# Tuning a minibinder for an ApeI dehydratase-like protein

The target is an ApeI dehydratase-like domain-containing protein from Cellvibrio.

Target sequence: MNSSERLAQLRNQFSSTHWPRIDALHCREQQCVIDLFIGSDMHWLEGHFPQQPVVAGVVQTHWAGELAKYLFATGDECIRIDNLKFQQVILPGQSLQLTLDYSTGTTTAVKFRYSRDDTLFSEGKLVFNPPAASSDL

Starting binder sequence: MEEKEKIRKKFEEYKELMEYILLIFAKPDDIDEFLVKFFDLMFGTEPEIENIPKEVYEVAKEYYEENKEEFEELRKKYFQ

In silico complex, binder last:
Amino acid sequence: MNSSERLAQLRNQFSSTHWPRIDALHCREQQCVIDLFIGSDMHWLEGHFPQQPVVAGVVQTHWAGELAKYLFATGDECIRIDNLKFQQVILPGQSLQLTLDYSTGTTTAVKFRYSRDDTLFSEGKLVFNPPAASSDL
Amino acid sequence: MEEKEKIRKKFEEYKELMEYILLIFAKPDDIDEFLVKFFDLMFGTEPEIENIPKEVYEVAKEYYEENKEEFEELRKKYFQ
Repeated sequence: MNSSERLAQLRNQFSSTHWPRIDALHCREQQCVIDLFIGSDMHWLEGHFPQQPVVAGVVQTHWAGELAKYLFATGDECIRIDNLKFQQVILPGQSLQLTLDYSTGTTTAVKFRYSRDDTLFSEGKLVFNPPAASSDL
Repeated sequence: MEEKEKIRKKFEEYKELMEYILLIFAKPDDIDEFLVKFFDLMFGTEPEIENIPKEVYEVAKEYYEENKEEFEELRKKYFQ
């Protein structure tokens, strides 16, 4: 499947107002970089406090986890989160990148990082229970 | 009062997303550490605890007290 087809599938899978707009997908063997736009009409911004809408850390983590599960052979069960850090708020109207670094070996994990240029918004490491009956990892 | 109820309703909505984050909540065994991690997740930054609105603090404390048995069960499952 080529890059255009992967992007189209990704956009179709994550197309509701619960998700940022996915503008690009660039994957290598164990890394995906996803260009995102934070729409001002996104569900999670409604009713957020204080009076400036921001993308909550729980939403950022959820997006990274679901995208990681879709893009890599992680299995469905996240069993630990390490090194979770929120440095700067993510605001509506922003374009940013989500970088997912997939690793296997002693643990199956995905490190995520939300960034734009040299600015870090947040990062963390999702550790998964490996997929059942999978021999290819 | 109205503000507190809005915050409570938002927490209920976020519960649907807590699958990944409850593992963090289950690790702390005291309410103060729980509150710091919960506020960190809610603001998307690392806020100083005195800068967190009182209404957020009160709702988070109620949420902790209402659900501490579930948090303990998760701790036993993943952190023994």

Every structure and outcome here is a computed view of the interface, not a laboratory measurement.

## The first two helices and the following loop

Q: Binder Ile21, in helix 1, rests against target Val58. Is Ile21Trp positive, negative or null for affinity?

A: Strongly negative, the prediction says, so the starting design remains the running best. No reliable bound pose emerges, perhaps because tryptophan is too bulky for the space beside Val58.

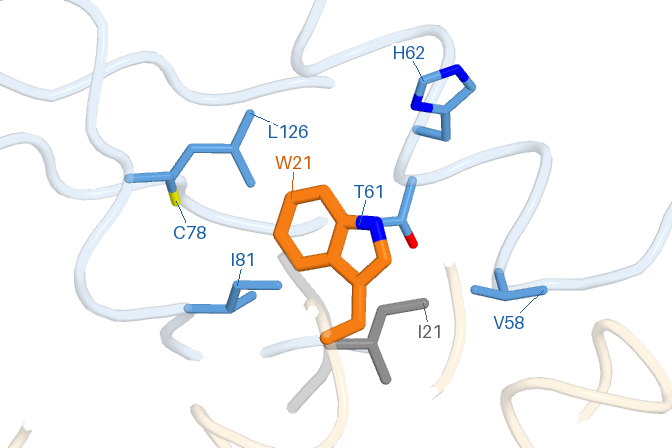
Ile21Trp near target Val58, His62 and Ile81, with the old side chain gray, the new one orange and target residues blue. Only one of the repeated predictions is pictured each time, with dashes for its possible hydrogen bonds; some don't hold up in repeat predictions, and the text doesn't count them.

Q: Binder Leu41, in helix 2, touches target Phe86 and forms backbone hydrogen bonds with Gly57 and Val58. True or false: Leu41Val strengthens binding?

A: False; predicted binding gets far weaker, and the pose is uncertain. Valine is shorter and branches next to the backbone, which may disturb both packing and hydrogen bonding.

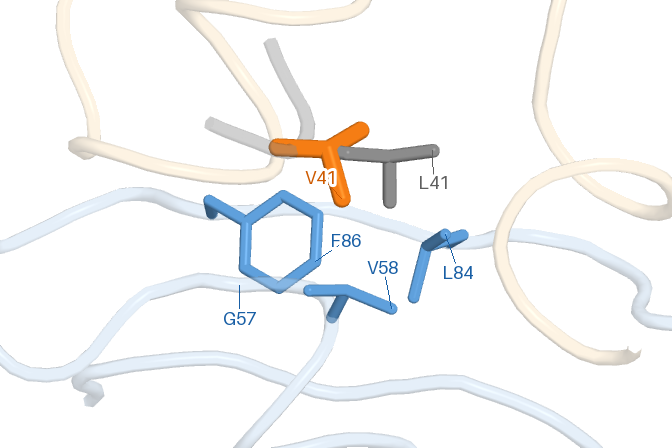
Leu41Val beside target Gly57, Val58 and Phe86.

Q: Binder Thr45, in the loop, lies against target Val89. I'm curious: does Thr45Tyr hold the target more firmly than the running best does?

A: No, far less firmly in the model, which finds no convincing complex. A large aromatic ring probably doesn't fit between these loops.

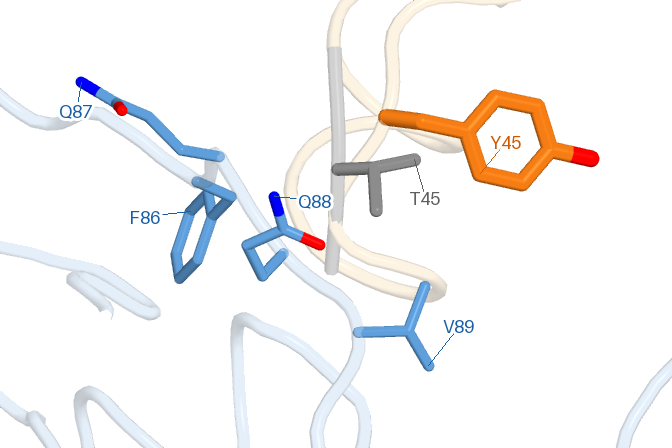
Thr45Tyr with target Phe86 through Val89.

Q: Binder Glu46, also in the loop, hydrogen-bonds backbone to backbone with target Phe86. What does Glu46Phe do to complex formation?

A: Complex formation is predicted to be disfavoured. Phe46 makes no lasting contact, while binder Phe43 loses its packing against target Pro50, and binder Tyr78 against target Ile79. Binder Met42 gains packing with target His48. The new side chain may shift the loop enough to break the backbone bond.

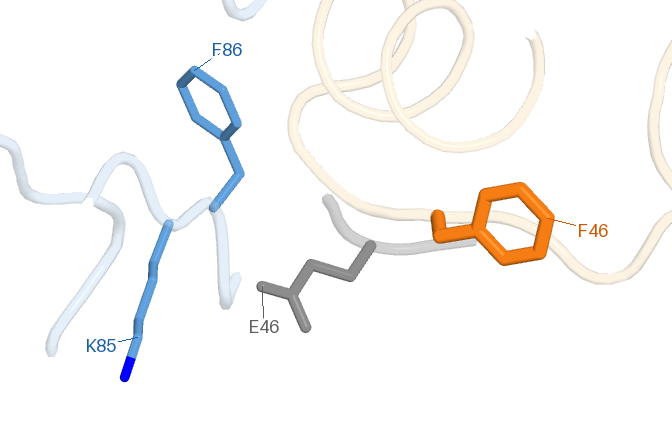
Glu46Phe next to target Lys85 and Phe86.

## Along helices 1 and 3

Q: Binder Tyr14, in helix 1, nestles among target Trp44, His48, Ala56, Val58 and Val59. Does Tyr14Glu bind more strongly than the running best?

A: No, modelled binding weakens sharply, leaving no dependable pose. Glutamate likely cannot reproduce tyrosine's fit, and it brings a charge into largely nonpolar surroundings.

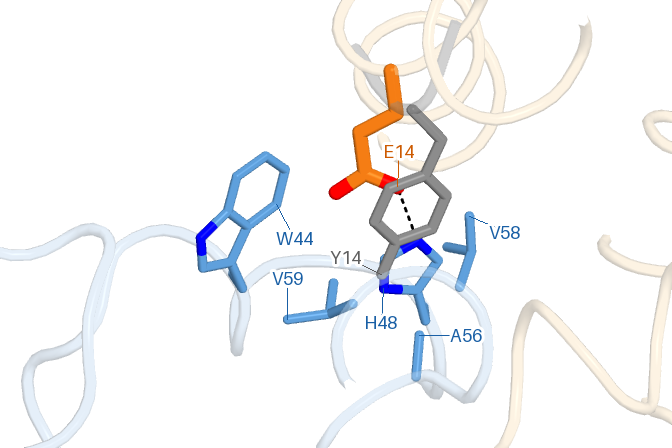
Tyr14Glu among target Trp44, His48, Ala56, Val58 and Val59.

Q: Binder Tyr78, in helix 3, hydrogen-bonds to target Glu77 and leans on Ile79. How would you rate Tyr78Leu for affinity: positive, negative or null?

A: Negative, by a wide predicted margin, and the binder cannot be placed with confidence. Leucine is hydrophobic but lacks the ring and hydroxyl that may let tyrosine serve both neighbours.

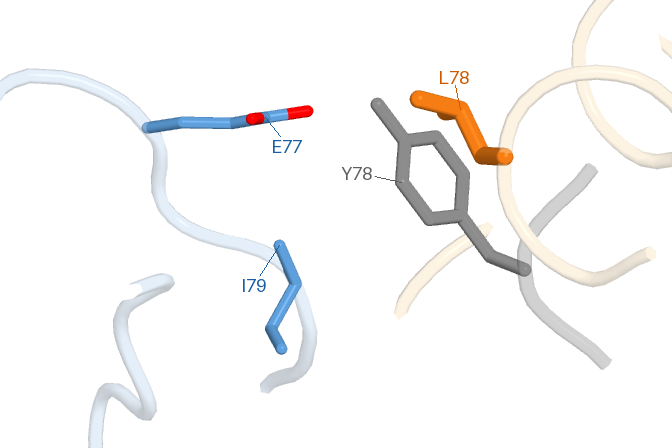
Tyr78Leu laid onto the earlier design's pose, near target Glu77 and Ile79.

Q: Binder Phe11, in helix 1, only grazes target Phe49. True or false: Phe11Trp improves binding?

A: False; binding is expected to be much weaker, with no settled pose. So slight a contact doesn't explain the loss, though the larger ring might upset the binder's own packing.

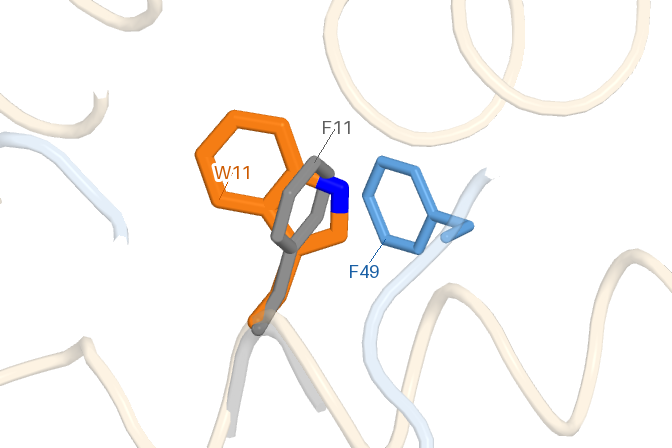
Phe11Trp overlaid on the earlier design's pose, beside target Phe49.

Q: Back at binder Tyr78, against target Glu77 and Ile79, does Tyr78Val leave the target more firmly bound?

A: No, much less firmly by prediction, and the arrangement is unclear. Like leucine, valine has no side-chain hydrogen bond to offer Glu77, suggesting that hydrophobicity alone is not enough here.

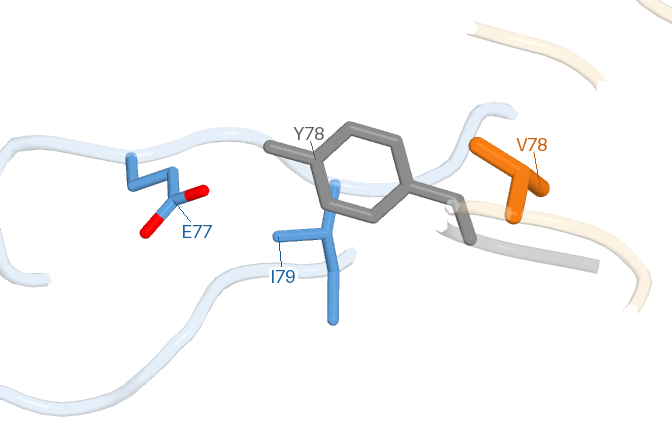
Tyr78Val with target Glu77 and Ile79.

Q: Tyr14Met puts a flexible, nonpolar chain where the binder's ring meets the target pocket around Trp44 and Val58. Can you predict the effect on complex formation?

A: It is computed to be heavily disfavoured, with no trustworthy pose. Methionine is uncharged, so glutamate's charge was probably not the only problem at this position.

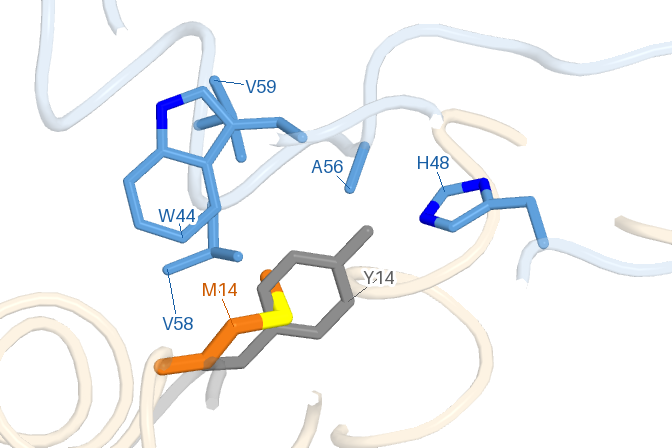
Tyr14Met amid target Trp44, His48 and Val58.

Q: Tyr14Phe keeps the binder ring that sits in that same pocket and removes only the hydroxyl. Does stronger binding result?

A: No, predicted binding again drops steeply, without a credible complex. The hydroxyl appears to matter, although tyrosine's modelled contacts include no hydrogen bond to the target that would explain why.

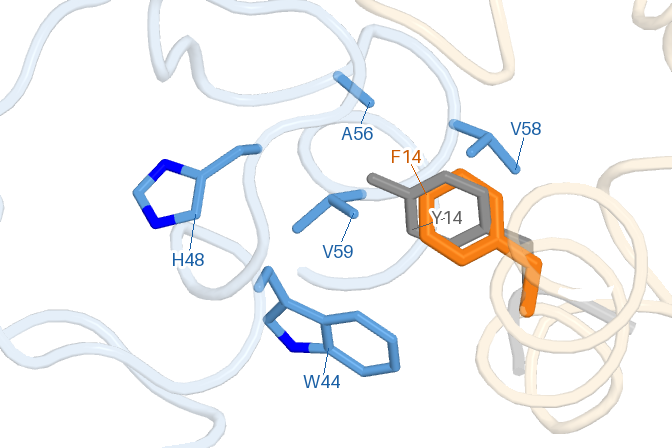
Tyr14Phe with target Trp44, His48, Ala56 and Val59.

Q: Binder Ile7, early in helix 1, presses against target Phe49. Is Ile7Arg positive, negative or null for affinity?

A: Very negative in the prediction, which yields no clear pose. A long, charged side chain likely replaces this compact hydrophobic contact poorly. The running best is still the starting design.

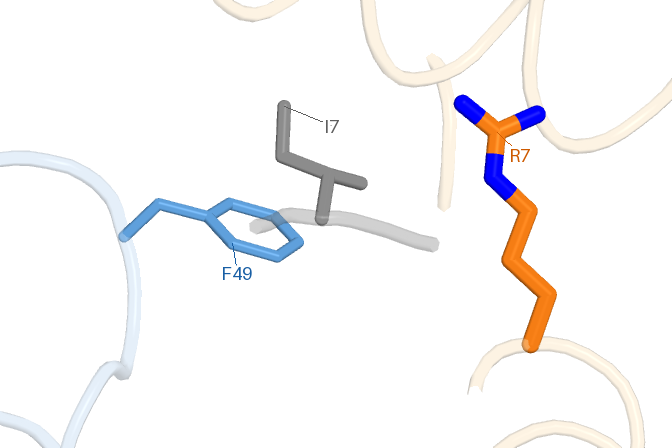
Ile7Arg placed on the earlier design's pose, next to target Phe49.

## Around target Gly57 and Phe86

Q: Binder Asp40, in helix 2, sits against target Phe86. True or false: Asp40Glu strengthens binding?

A: True, predicted binding improves greatly, and this variant becomes the running best. Glu40 keeps the Phe86 contact and adds a backbone-to-backbone hydrogen bond with target Gly57. Binder Glu16 also settles against target Trp44. In exchange, binder Glu13 loses its hydrogen bond to target His43, and target His48 loses its packing with binder Tyr14 and its bond to the backbone of binder Met42.

The charge is unchanged, so length is the likely cause. An extra methylene may let the side chain stay on Phe86 while the backbone moves within reach of Gly57.

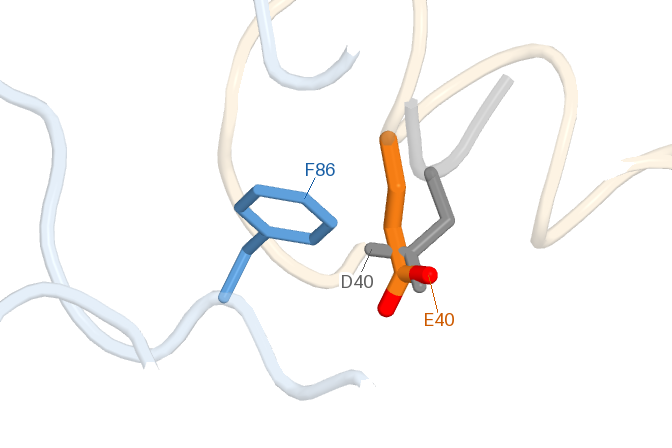
Asp40Glu beside target Phe86.

Q: With Glu40 in place, binder Leu41 rests on target Val58 and still bonds to the backbones of Gly57 and Val58. I wonder, does Leu41Asp hold the target more firmly?

A: No, the modelled hold is far looser, and no pose is convincing. Aspartate would put a charge against a nonpolar side chain. Together with the valine result, this suggests the site needs leucine's shape as well as its hydrophobicity.

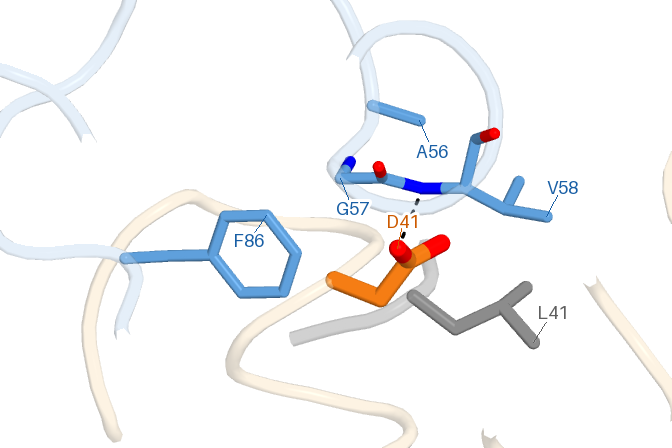
Leu41Asp near target Ala56, Gly57, Val58 and Phe86.

Q: Binder Gly44, in the loop, lightly brushes target Val55, Ala56, Gly57, Gln60, Phe86, Gln88 and Val89. What outcome do you predict for complex formation with Gly44Tyr?

A: It is predicted to be strongly disfavoured, with the binder's placement in doubt. Glycine has no side chain and allows unusual backbone angles, so tyrosine may either collide with the target or distort the loop.

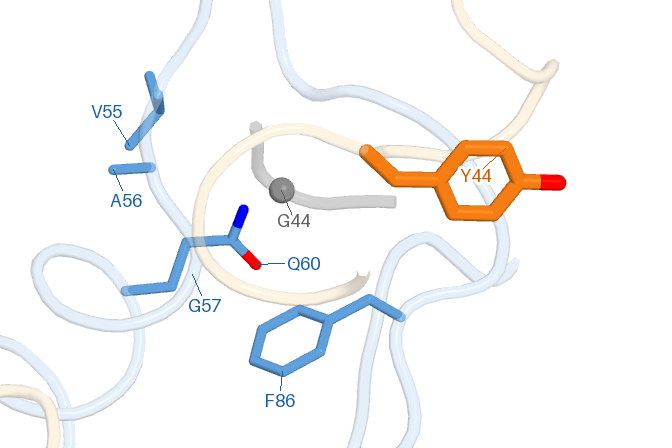
Gly44Tyr laid onto the earlier design's pose, among target Val55, Gly57, Gln60 and Phe86.

Q: Thr45Val swaps a hydroxyl for a methyl group where the binder loop touches target Val89. Does it bind more strongly than the running best?

A: Yes, stronger binding is predicted, and Val45 is carried forward alongside Glu40. Its packing partner is now target Gln88. Elsewhere, binder Tyr20 gains packing against target Glu66, and binder Tyr78 regains its hydrogen bond to target Glu77 and adds a backbone one to target Arg80. Given how tyrosine fared, this position seems to suit a small side chain, preferably a nonpolar one.

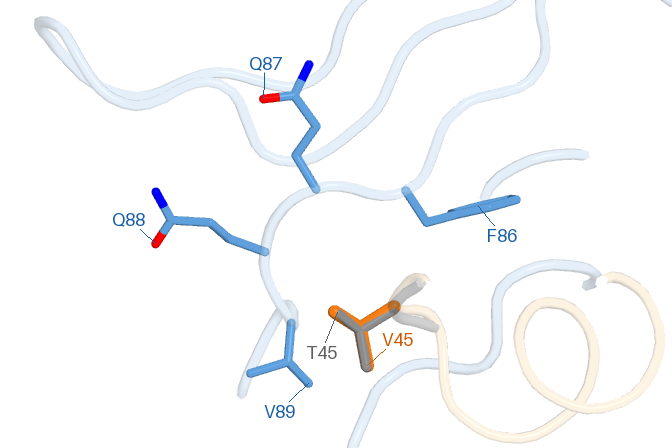
Thr45Val alongside target Phe86 through Val89.

## Charged side chains on helices 2 and 1

Q: Binder Lys37, in helix 2, hydrogen-bonds to the backbone of target Leu84. Would you rate Lys37Met positive, negative or null for affinity?

A: Negative, and the computed loss is large, so Lys37 stays. Met37 hardly reaches Leu84. Binder Lys10 loses its contacts with target Trp44 and Phe49, and binder Glu16 its hydrogen bond to target His18. Binder Tyr20, Ile21 and Ile24 gain packing against target Cys78, Val58 and Ile81, respectively, but that apparently cannot compensate. Lysine's amino group probably provides an anchor that methionine cannot.

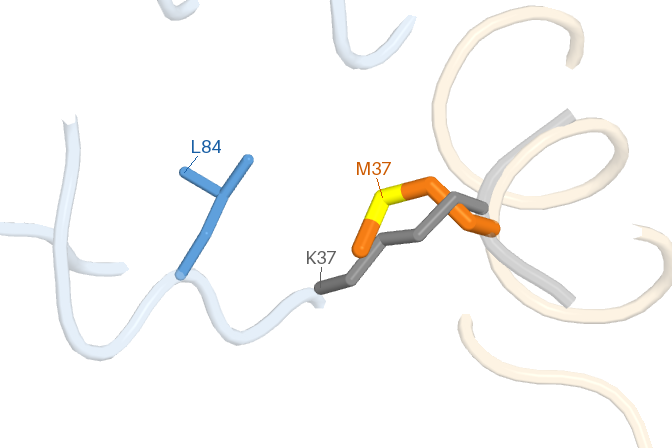
Lys37Met next to target Leu84.

Q: Binder Glu19, in helix 1, forms a salt bridge with target Lys69 but also lies near the like-charged target Glu66. True or false: Glu19Arg strengthens binding?

A: False; predicted binding gets far weaker, and Glu19 is kept. Arg19 finds no steady partner. Packing is lost between binder Lys10, Tyr20 and Ile24 and target Phe49, Glu66 and Val58, respectively, although binder Tyr20 and Ile21 pick up target Cys78 and Val58. The bridge to Lys69 seems to be worth more than relief from the nearby negative charge.

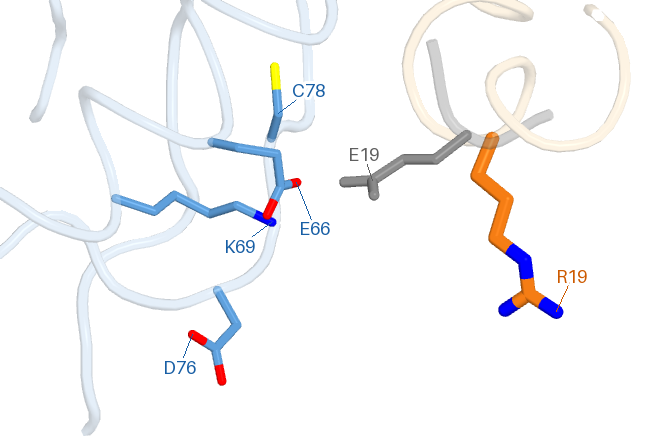
Glu19Arg near target Glu66, Lys69, Asp76 and Cys78.

## The whole interface

The best design overall carries Asp40Glu and Thr45Val. It has a confidently modelled interface and is predicted to bind far better than the starting design.

Final binder sequence: MEEKEKIRKKFEEYKELMEYILLIFAKPDDIDEFLVKFFELMFGVEPEIENIPKEVYEVAKEYYEENKEEFEELRKKYFQ

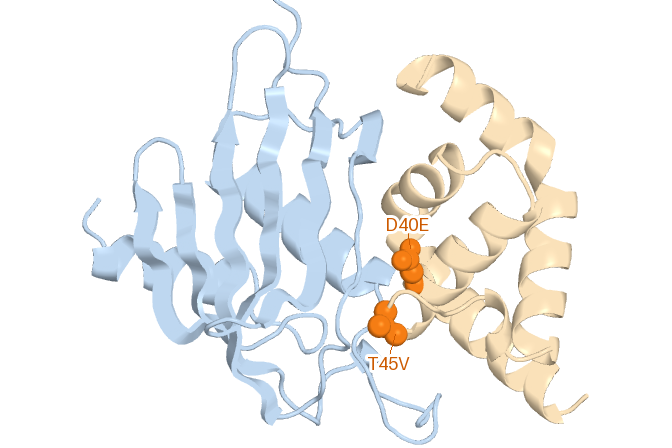
The final complex, with the target pale blue, the binder pale orange and the changed side chains, Glu40 and Val45, as orange spheres.

The predictions favour a binder whose backbone pairs with the target's: Glu40 and Leu41 with target Gly57 and Val58, and Glu46 with target Phe86. Side chains matter even at these positions, with glutamate preferred over aspartate at 40 and over phenylalanine at 46, and leucine over valine or aspartate at 41. The loop between them does best with small residues, Gly44 and Val45.

On the binder's helices, the predictions favour hydrophobic Ile7 against target Phe49, isoleucine over tryptophan at 21, and tyrosine at both 14, by target Trp44, and 78, by target Glu77 and Ile79. They also favour keeping binder Lys37 for the backbone of target Leu84 and binder Glu19 for target Lys69. Binder Leu17, Tyr20, Leu23 and Ile24 supply further packing, though no variant tests them.

The changes to avoid, by these predictions, are bulky rings at binder positions 44 to 46, tryptophan at 11 or 21, charges at nonpolar contacts, and swaps that remove the hydroxyl of Tyr14 or Tyr78, the hydrogen bond of Lys37 or the salt bridge of Glu19.